Substitutions in a nanobody against a DUF4286 protein

The target is a DUF4286 domain-containing protein from Xanthomonadales, possibly just one domain of it.

Target sequence: MEAIYEVSLEIDLALRDEYRPWLEEHVRQMLALPGFLGAEIHELSEPPPPPGRWRYCVPYRLRDRAALDAYLSEHAARMRADGVARFGDRFSASRRILQLVARY

Starting nanobody, numbered sequentially along the chain: EVQLVESGGGLVQPGGSLRLSCAASGFTISDYIMAWFRQAPGKEREFVAESERGYKPSYGASVVGRFTMSRDDSKNTVYLQMNSLRAEDTAVYYCAAYDVNKPFSGRNYWGQGTLVTVSS

The predicted pose of the binder on its target:
């Protein structure tokens, strides 16, 4: 069953122009990893972000839960470190794991 | 108030060992990804190690095989055991915590760092 690795990102608004091109390349690097089927970058419009902040949501689609677990064990630390090393205190990331139970 | 306080840094000879500690307050480390980074003068911040519950620790290529990260949830503390130290390991070592489980409420927290100097 397909799995979603949904990443929620909050950044200083001042970083927006620098962060967006970096994020697009980061997503392409993620998609080159085994088991990734696709991804989307969404800006959150409602509720609006707090003043001075900007928010993205990036749902990555994985072939199945086993492929996501392999990513988490083999690659996730390195991929997290890339963003943390570059943007430090000026961004944060969190994530949820979703499993498909029905499609309509 | 969230705090991360690193300790255990100091002067050590090449080939020696040090154990760094990072004591957390204001949150429980069991729900966080805990990490070590380092920064040498004039260099970019470098990933050293990361610990997430349920997964084996991950290490940067320059320290794998020499450093071991561990956690003690009862003391709300993480450790970095550094063996076979080299001059290239000289840096300020920072502890970090990632609250990865709350969308948009997550925070990266950082300590103030502890200096490690490897010199003969």
């Amino acid at each position: 069953m397909e799995a979603i690795y949904e990443v929620s990102l909050e950044i200083d608004l001042a970083l927006r122009d620098e962060y967006r091109p970096w994020l697009e390349e980061h997503v392409r690097q993620m998609l080159a990893l085994p088991g990734f089927l696709g991804a989307e970058i969404h800006e959150l419009s409602e509720p609006p972000p707090p003043p001075g902040r900007w928010r993205y949501c990036v749902p990555y689609r994985l072939r199945d839960r086993a492929a996501l677990d392999a990513y988490l064990s083999e690659h996730a630390a390195r991929m997290r470190a890339d963003g943390v090393a570059r943007f430090g205190d000026r961004f944060s990331a969190s994530r949820r794991i979703l499993q498909l139970v029905a499609r309509y | 108030e969230v705090q991360l306080v690193e300790s255990g840094g100091g002067l050590v000879q090449p080939g020696g060992s040090l154990r760094l500690s990072c004591a957390a307050s204001g949150f429980t480390i069991s729900d966080y990804i805990m990490a070590w980074f380092r920064q040498a003068p004039g260099k970019e911040r470098e990933f050293v190690a990361e610990s997430e519950r349920g997964y084996k620790p991950s290490y940067g290529a320059s320290v794998v095989g020499r450093f071991t990260m561990s956690r003690d949830d009862s003391k709300n503390t993480v450790y970095l055991q550094m063996n076979s130290l080299r001059a290239e390991d000289t840096a300020v070592y920072y502890c970090a915590a990632y609250d990865v489980n709350k969308p948009f409420s997550g925070r990266n927290y950082w300590g103030q760092g502890t200096l490690v100097t490897v010199s003969s």

Every structure and binding outcome here is a computer prediction, not a measurement.

The first mutant is Val100Ala/Phe104Tyr/Asn108Pro, all in the binder's CDR3 loop. Val100 and Asn108 hydrogen-bond to the target's backbone at Arg95 and Phe91, while Phe104 rests on its Ser8, Leu9, Leu44 and Arg55. In this variant, the binder's predicted hold on the target is far weaker. Ala100 keeps its bond and Tyr104 adds one to the backbone of target Tyr56, but Pro108 gives up the Phe91 bond, and the binder's Ile33 and Glu52 lose target Arg80. Any of the substitutions could be responsible, and the starting design remains the reference, our best so far.

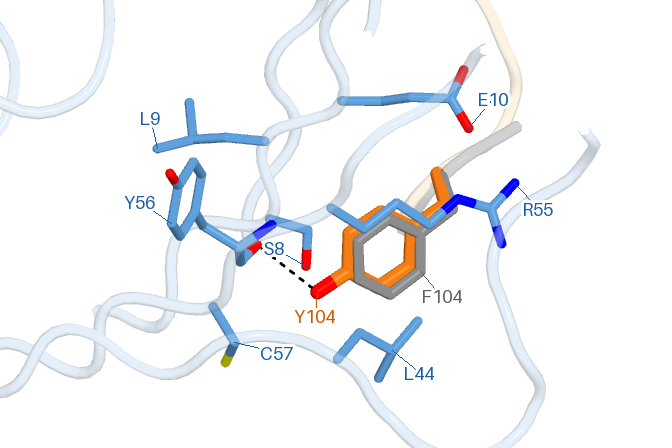
Phe104Tyr near target Ser8, Leu9, Leu44, Arg55 and Tyr56, with the old side chain gray, the new one orange and target residues blue. The close-ups each come from a single predicted structure, whose polar contacts are dashed; a bond that most other predictions lack is treated as absent in the text.

Ser58Ala changes a CDR2 residue that only grazes the target's helical Ala77. Swapping it in is predicted to leave the nanobody a stronger binder, and it becomes the reference. Ala58 makes the same faint contact, so the contacts don't explain the gain.

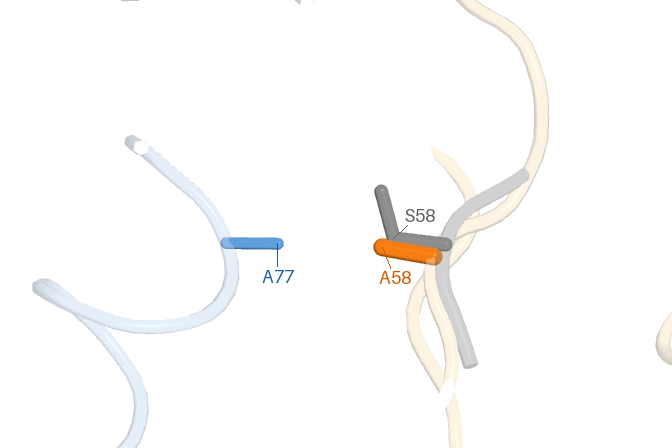
Ser58Ala beside target Ala77.

Phe104Thr replaces the ring lying on the target's Ser8, Leu9, Leu44 and Arg55. With it, the modelled binder grips the target worse. Threonine merely brushes target Glu10, Arg55 and Ser94, and is probably too small to cover this patch of strands. Phe104 stays.

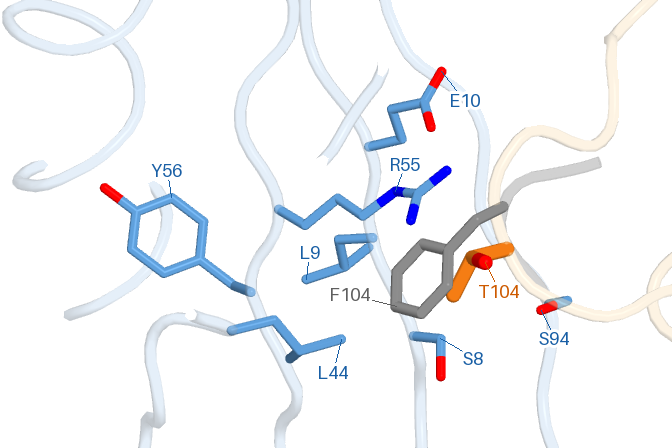
Phe104Thr with target Ser8, Leu9, Glu10, Leu44, Arg55 and Ser94.

In Val100Ile/Asn101Tyr/Asn108Pro, the first two binder residues start out hydrogen-bonded to target Arg95, and the third to the backbone of target Phe91. The model says the combination strengthens the interface, making it the new reference. Ile100 keeps the backbone bond and reaches target Arg80, Tyr101 lies against Arg95, and Pro108 touches the target only lightly. The binder's framework Arg45 now packs on target Ala85 and bonds to its backbone, while binder Arg107 forms a salt bridge with target Glu10. Added packing against the long arginine side chains may help, though no single substitution can take the credit.

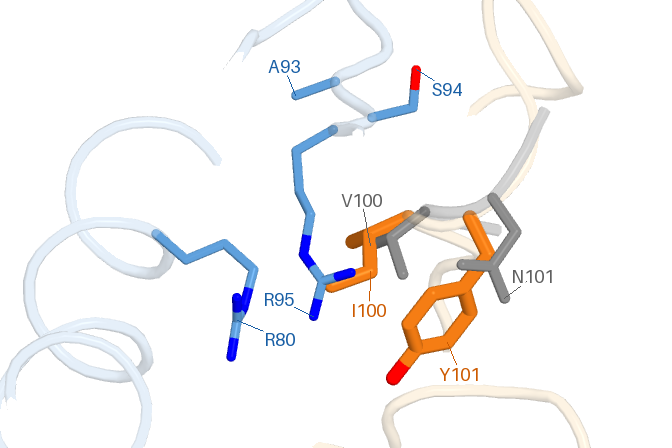
Val100Ile and Asn101Tyr with target Arg80, Ala93, Ser94 and Arg95.

Tyr101Asp/Gly106His alters the binder's ring on target Arg95 and a glycine that skims target Ser92. When you put both in, predicted affinity holds, and the reference is unchanged. Asp101 makes a salt bridge with Arg95, and His106 still only skims Ser92. Charge pairing seems able to substitute for ring packing here.

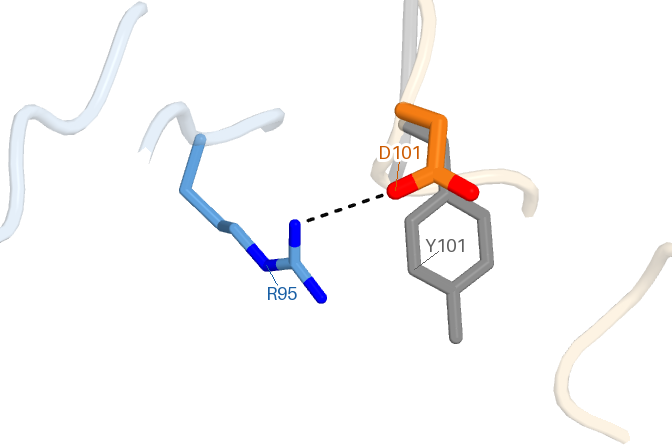
Tyr101Asp beside target Arg95.

Next is Tyr98Val/Pro108Phe. The binder's Tyr98 leans on the target helix at Arg80 and Val84, and Pro108 sits lightly by target Gly88, Asp89 and Phe91. The computed hold of this variant is much weaker, so it is dropped. Val98 falls short of the helix, Phe108 meets Val84, and the binder's Phe37 and Arg45 lose target Ala85. Shifting bulk from one position to the other may unseat the framework.

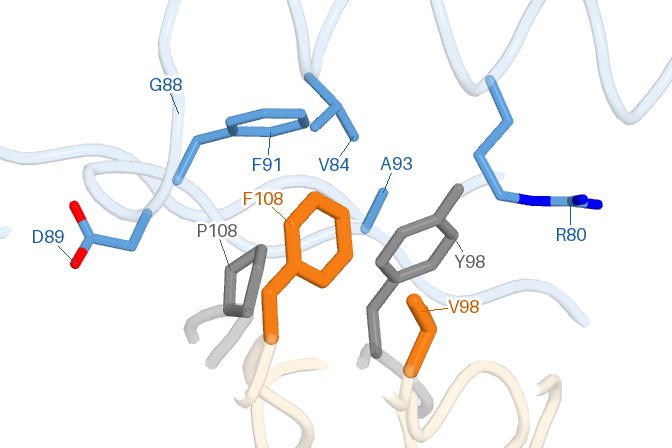
Tyr98Val and Pro108Phe near target Arg80, Val84, Gly88, Asp89 and Phe91.

Ile33Leu/Tyr101Arg changes a CDR1 residue resting on target Arg80 and the tyrosine on target Arg95. Swapping these in should, by prediction, leave a far weaker binder, and neither is kept. Leu33 retains its contact, but Arg101 brings a positive charge close to Arg95, and the framework again loses Ala85. Repulsion is the likely culprit, although the leucine may contribute.

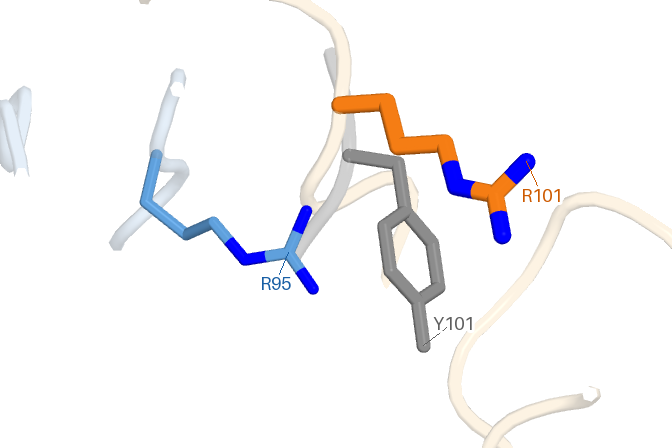
Tyr101Arg beside target Arg95.

Pro57Thr/Tyr98Phe/Pro108Asp combines a CDR2 position with no lasting target contact, the tyrosine on target Arg80 and Val84, and the proline near target Asp89. With these, the binder is predicted to grip much worse, and the reference stands. Thr57 stays clear of the target, Phe98 keeps both helix contacts, and Asp108 brushes target Phe91 and Ser92. The binder's Ile33 loses Arg80, and its framework contacts with Ala85 thin out. An acid near Asp89 could be unwelcome, but the missing tyrosine hydroxyl might also matter.

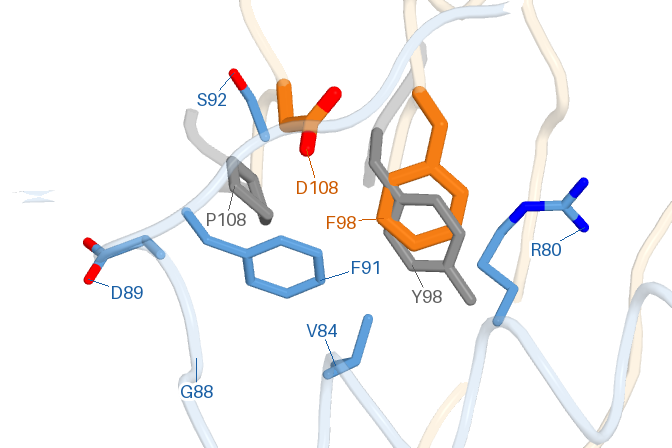
Tyr98Phe and Pro108Asp near target Arg80, Val84, Asp89, Phe91 and Ser92.

In Tyr98His/Ile100Ala/Ser105Arg, binder Tyr98 and Ile100 both start against target Arg80, while Ser105 has no steady partner. The model says this greatly weakens the interface, so it is set aside. His98 hardly reaches the helix, Ala100 holds Arg95 but loses Arg80, and Arg105 finds no partner either. The framework also comes off Ala85. Two smaller side chains probably leave the helix poorly covered.

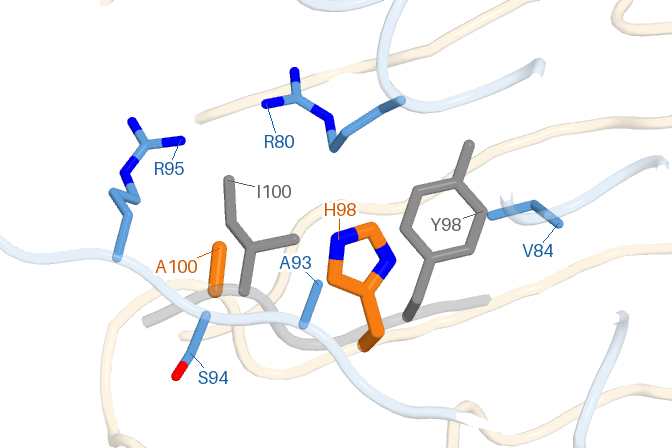
Tyr98His and Ile100Ala with target Arg80, Val84, Ala93 and Arg95.

Pro108Tyr acts alone on the proline that grazes the target's Gly88, Asp89 and Phe91. When you put it in, predicted affinity falls, and the proline stays. Tyr108 packs on target Val84, Phe91 and Ser92 and bonds to the backbone of Ala93, yet binder Arg45 loses Ala85 and Ile100 loses Arg80. The new local contacts seem to come at the expense of the wider fit.

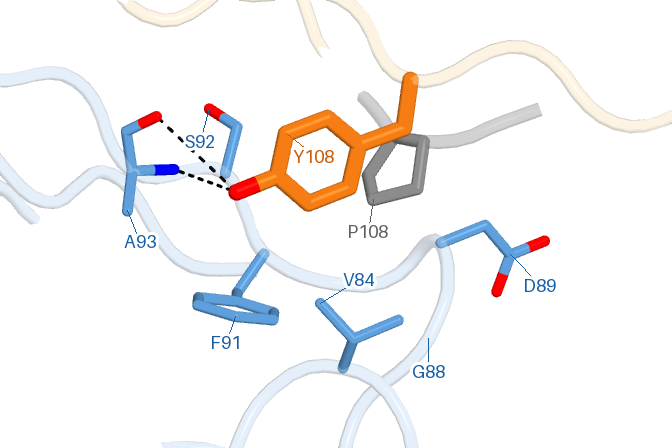
Pro108Tyr among target Val84, Phe91, Ser92 and Ala93.

Ile33Phe/Glu52Asp/Pro108Val changes the binder's isoleucine on target Arg80, a CDR2 glutamate salt-bridged to target Arg80 and Arg95, and the same proline. This variant's modelled hold is far weaker, and it goes no further. Phe33 still meets Arg80 and Val108 reaches target Val84 and Gly88, but Asp52, one carbon shorter than glutamate, loses both bridges. Binder Tyr55 also leaves target Leu72 and Ser73, and Arg45 loses its Ala85 bond. The shortened acid is one plausible cause.

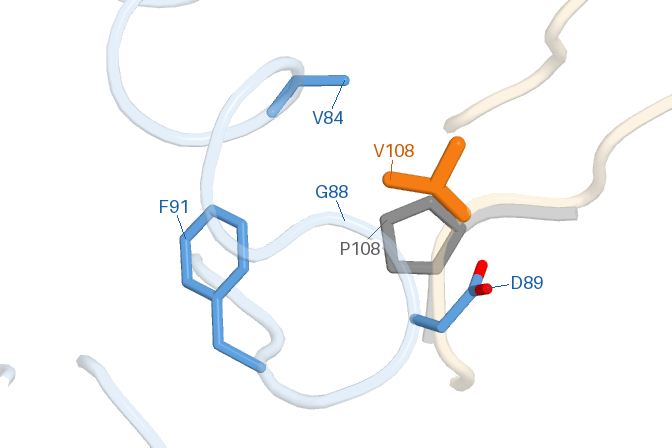
Pro108Val near target Val84, Gly88, Asp89 and Phe91.

Tyr101Ile tests the binder's ring on target Arg95 by itself. The swap is expected to leave a weaker binder, so Tyr101 remains. Isoleucine makes only glancing contact with target Ser94 and Arg95, presumably because it offers arginine neither a flat aromatic face nor an opposite charge.

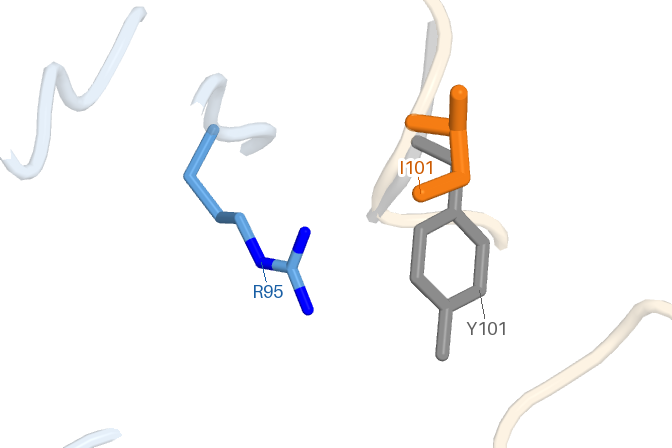
Tyr101Ile beside target Arg95.

Ile100Val/Tyr101Asn/Phe104Tyr restores two starting residues at positions now touching target Arg80 and Arg95, and adds a hydroxyl to the ring on the Leu9 and Leu44 patch. With these, the computed grip is much worse, and the mutant is discarded. Val100 loses Arg80, Asn101 only brushes Arg95, and binder Arg45 loses its Ala85 bond. Tyr104 again bonds to the backbone of target Tyr56, but whether it hurts or merely fails to offset the lost packing is unclear.

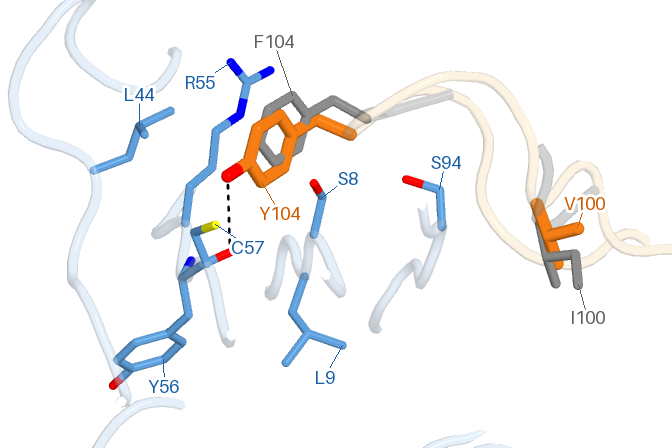
Ile100Val and Phe104Tyr with target Ser8, Leu9, Leu44, Arg55, Tyr56 and Ser94.

Pro57Thr/Asp99Asn pairs the non-contacting CDR2 proline with a CDR3 aspartate that just reaches target Ala93. The model says it strengthens the interface, and it becomes the reference. Neither position changes its contacts, so any benefit is presumably indirect, perhaps through loop shape or the removed charge.

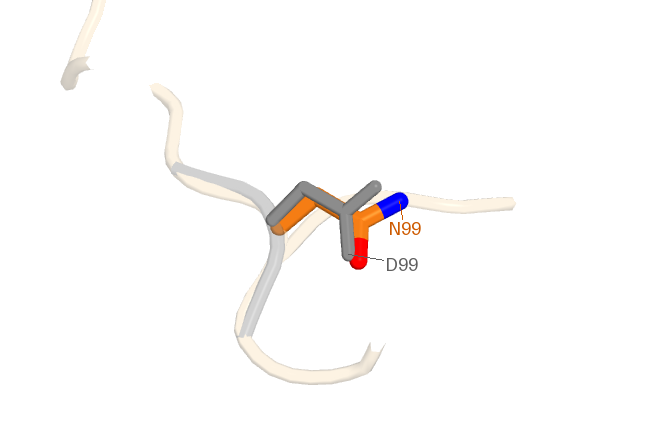
Asp99Asn, with no target residue close enough to draw.

Pro108Leu replaces the proline, which in this reference packs on target Phe91. When you put leucine there, predicted affinity falls sharply, so Pro108 is retained. Leu108 lies on target Val84 instead, while binder Tyr98 loses Val84 and Arg45 loses Ala85. Like tyrosine at this position, it may crowd the helix and displace its neighbors.

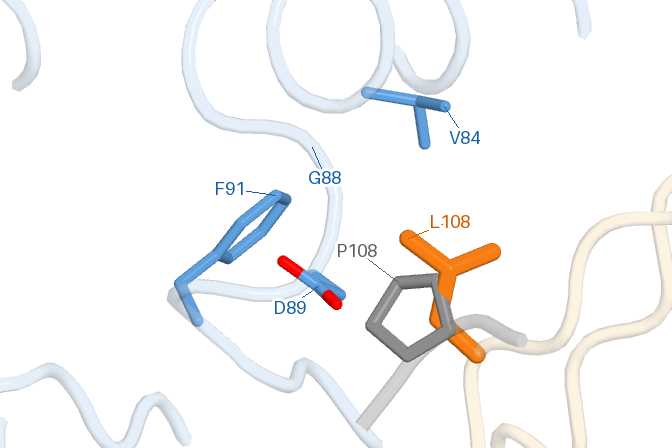
Pro108Leu near target Val84, Gly88, Asp89 and Phe91.

Tyr55Phe/Tyr98Ser/Phe104Asp alters three binder rings, which rest respectively on target Leu72 and Ser73, on Val84, and on the strand patch. In this variant, the predicted hold is far weaker, and the reference is kept. Phe55 preserves its contacts, but Ser98 and Asp104 make no lasting ones, and binder Arg107 loses its salt bridges to target Glu10 and Asp12. Trading two large rings for small polar groups probably removes too much packing.

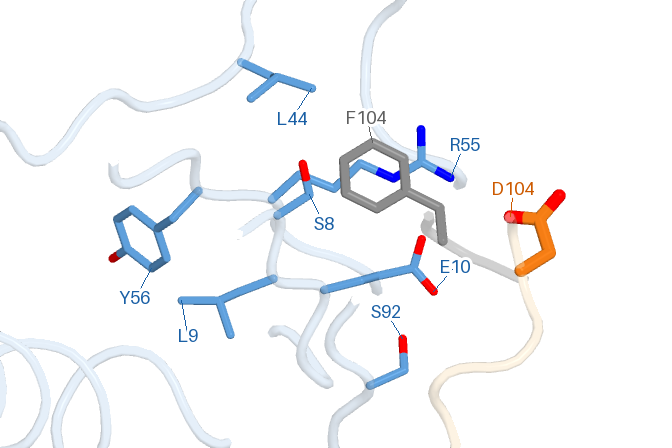
Phe104Asp near target Ser8, Leu9, Glu10, Leu44 and Arg55.

Phe104Trp enlarges the binder's ring on target Ser8, Leu9, Leu44 and Arg55. With it, the modelled binder grips about the same, so Phe104 stays. Tryptophan covers the same residues plus target Glu10, suggesting that the patch has room for a bigger ring but gains little from it.

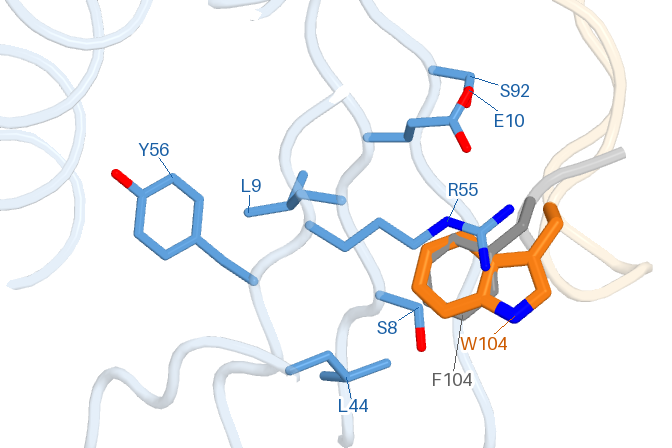
Phe104Trp with target Ser8, Leu9, Glu10, Leu44 and Arg55.

The best design overall carries Pro57Thr/Ser58Ala/Asp99Asn/Val100Ile/Asn101Tyr/Asn108Pro. It is predicted to bind far better than the starting nanobody, and its modelled interface is a confident one.

Final sequence: EVQLVESGGGLVQPGGSLRLSCAASGFTISDYIMAWFRQAPGKEREFVAESERGYKTAYGASVVGRFTMSRDDSKNTVYLQMNSLRAEDTAVYYCAAYNIYKPFSGRPYWGQGTLVTVSS

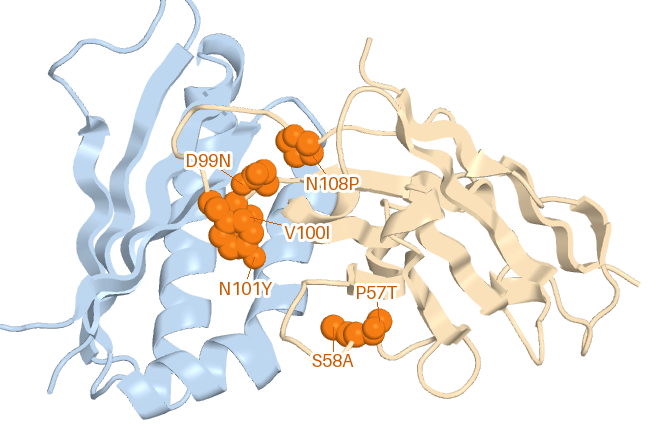
The final complex, with the target pale blue, the binder pale orange and side chains that differ from the start as orange spheres.

The predictions favor a binder that covers both the target's helices and its strands. Target Arg80 suits aliphatic packing from Ile33 and Ile100, plus salt bridges from Glu50 and Glu52. The nonpolar Ala81, Val84 and Ala85 take the binder's Phe37, Phe47, Tyr98 and Trp110, with Arg45 bonding to the Ala85 backbone, while Tyr55 covers target Leu72 and Ser73. On the strands, binder position 100 pairs with the backbone of Arg95, position 101 favors tyrosine and appears to accept aspartate, and 104 wants phenylalanine or tryptophan. Binder Arg107 complements target Glu10 and Asp12, and a compact proline suits 108. Thr57, Ala58 and Asn99 are favored too, though they hardly touch the target.

The clearest things to avoid are threonine at 104, isoleucine at 101, and leucine or tyrosine at 108, each predicted to weaken binding on its own. Positive charge at 101, smaller residues at 98 or 100, a shorter acid at 52 and tyrosine at 104 also look risky, but were tested only in combinations.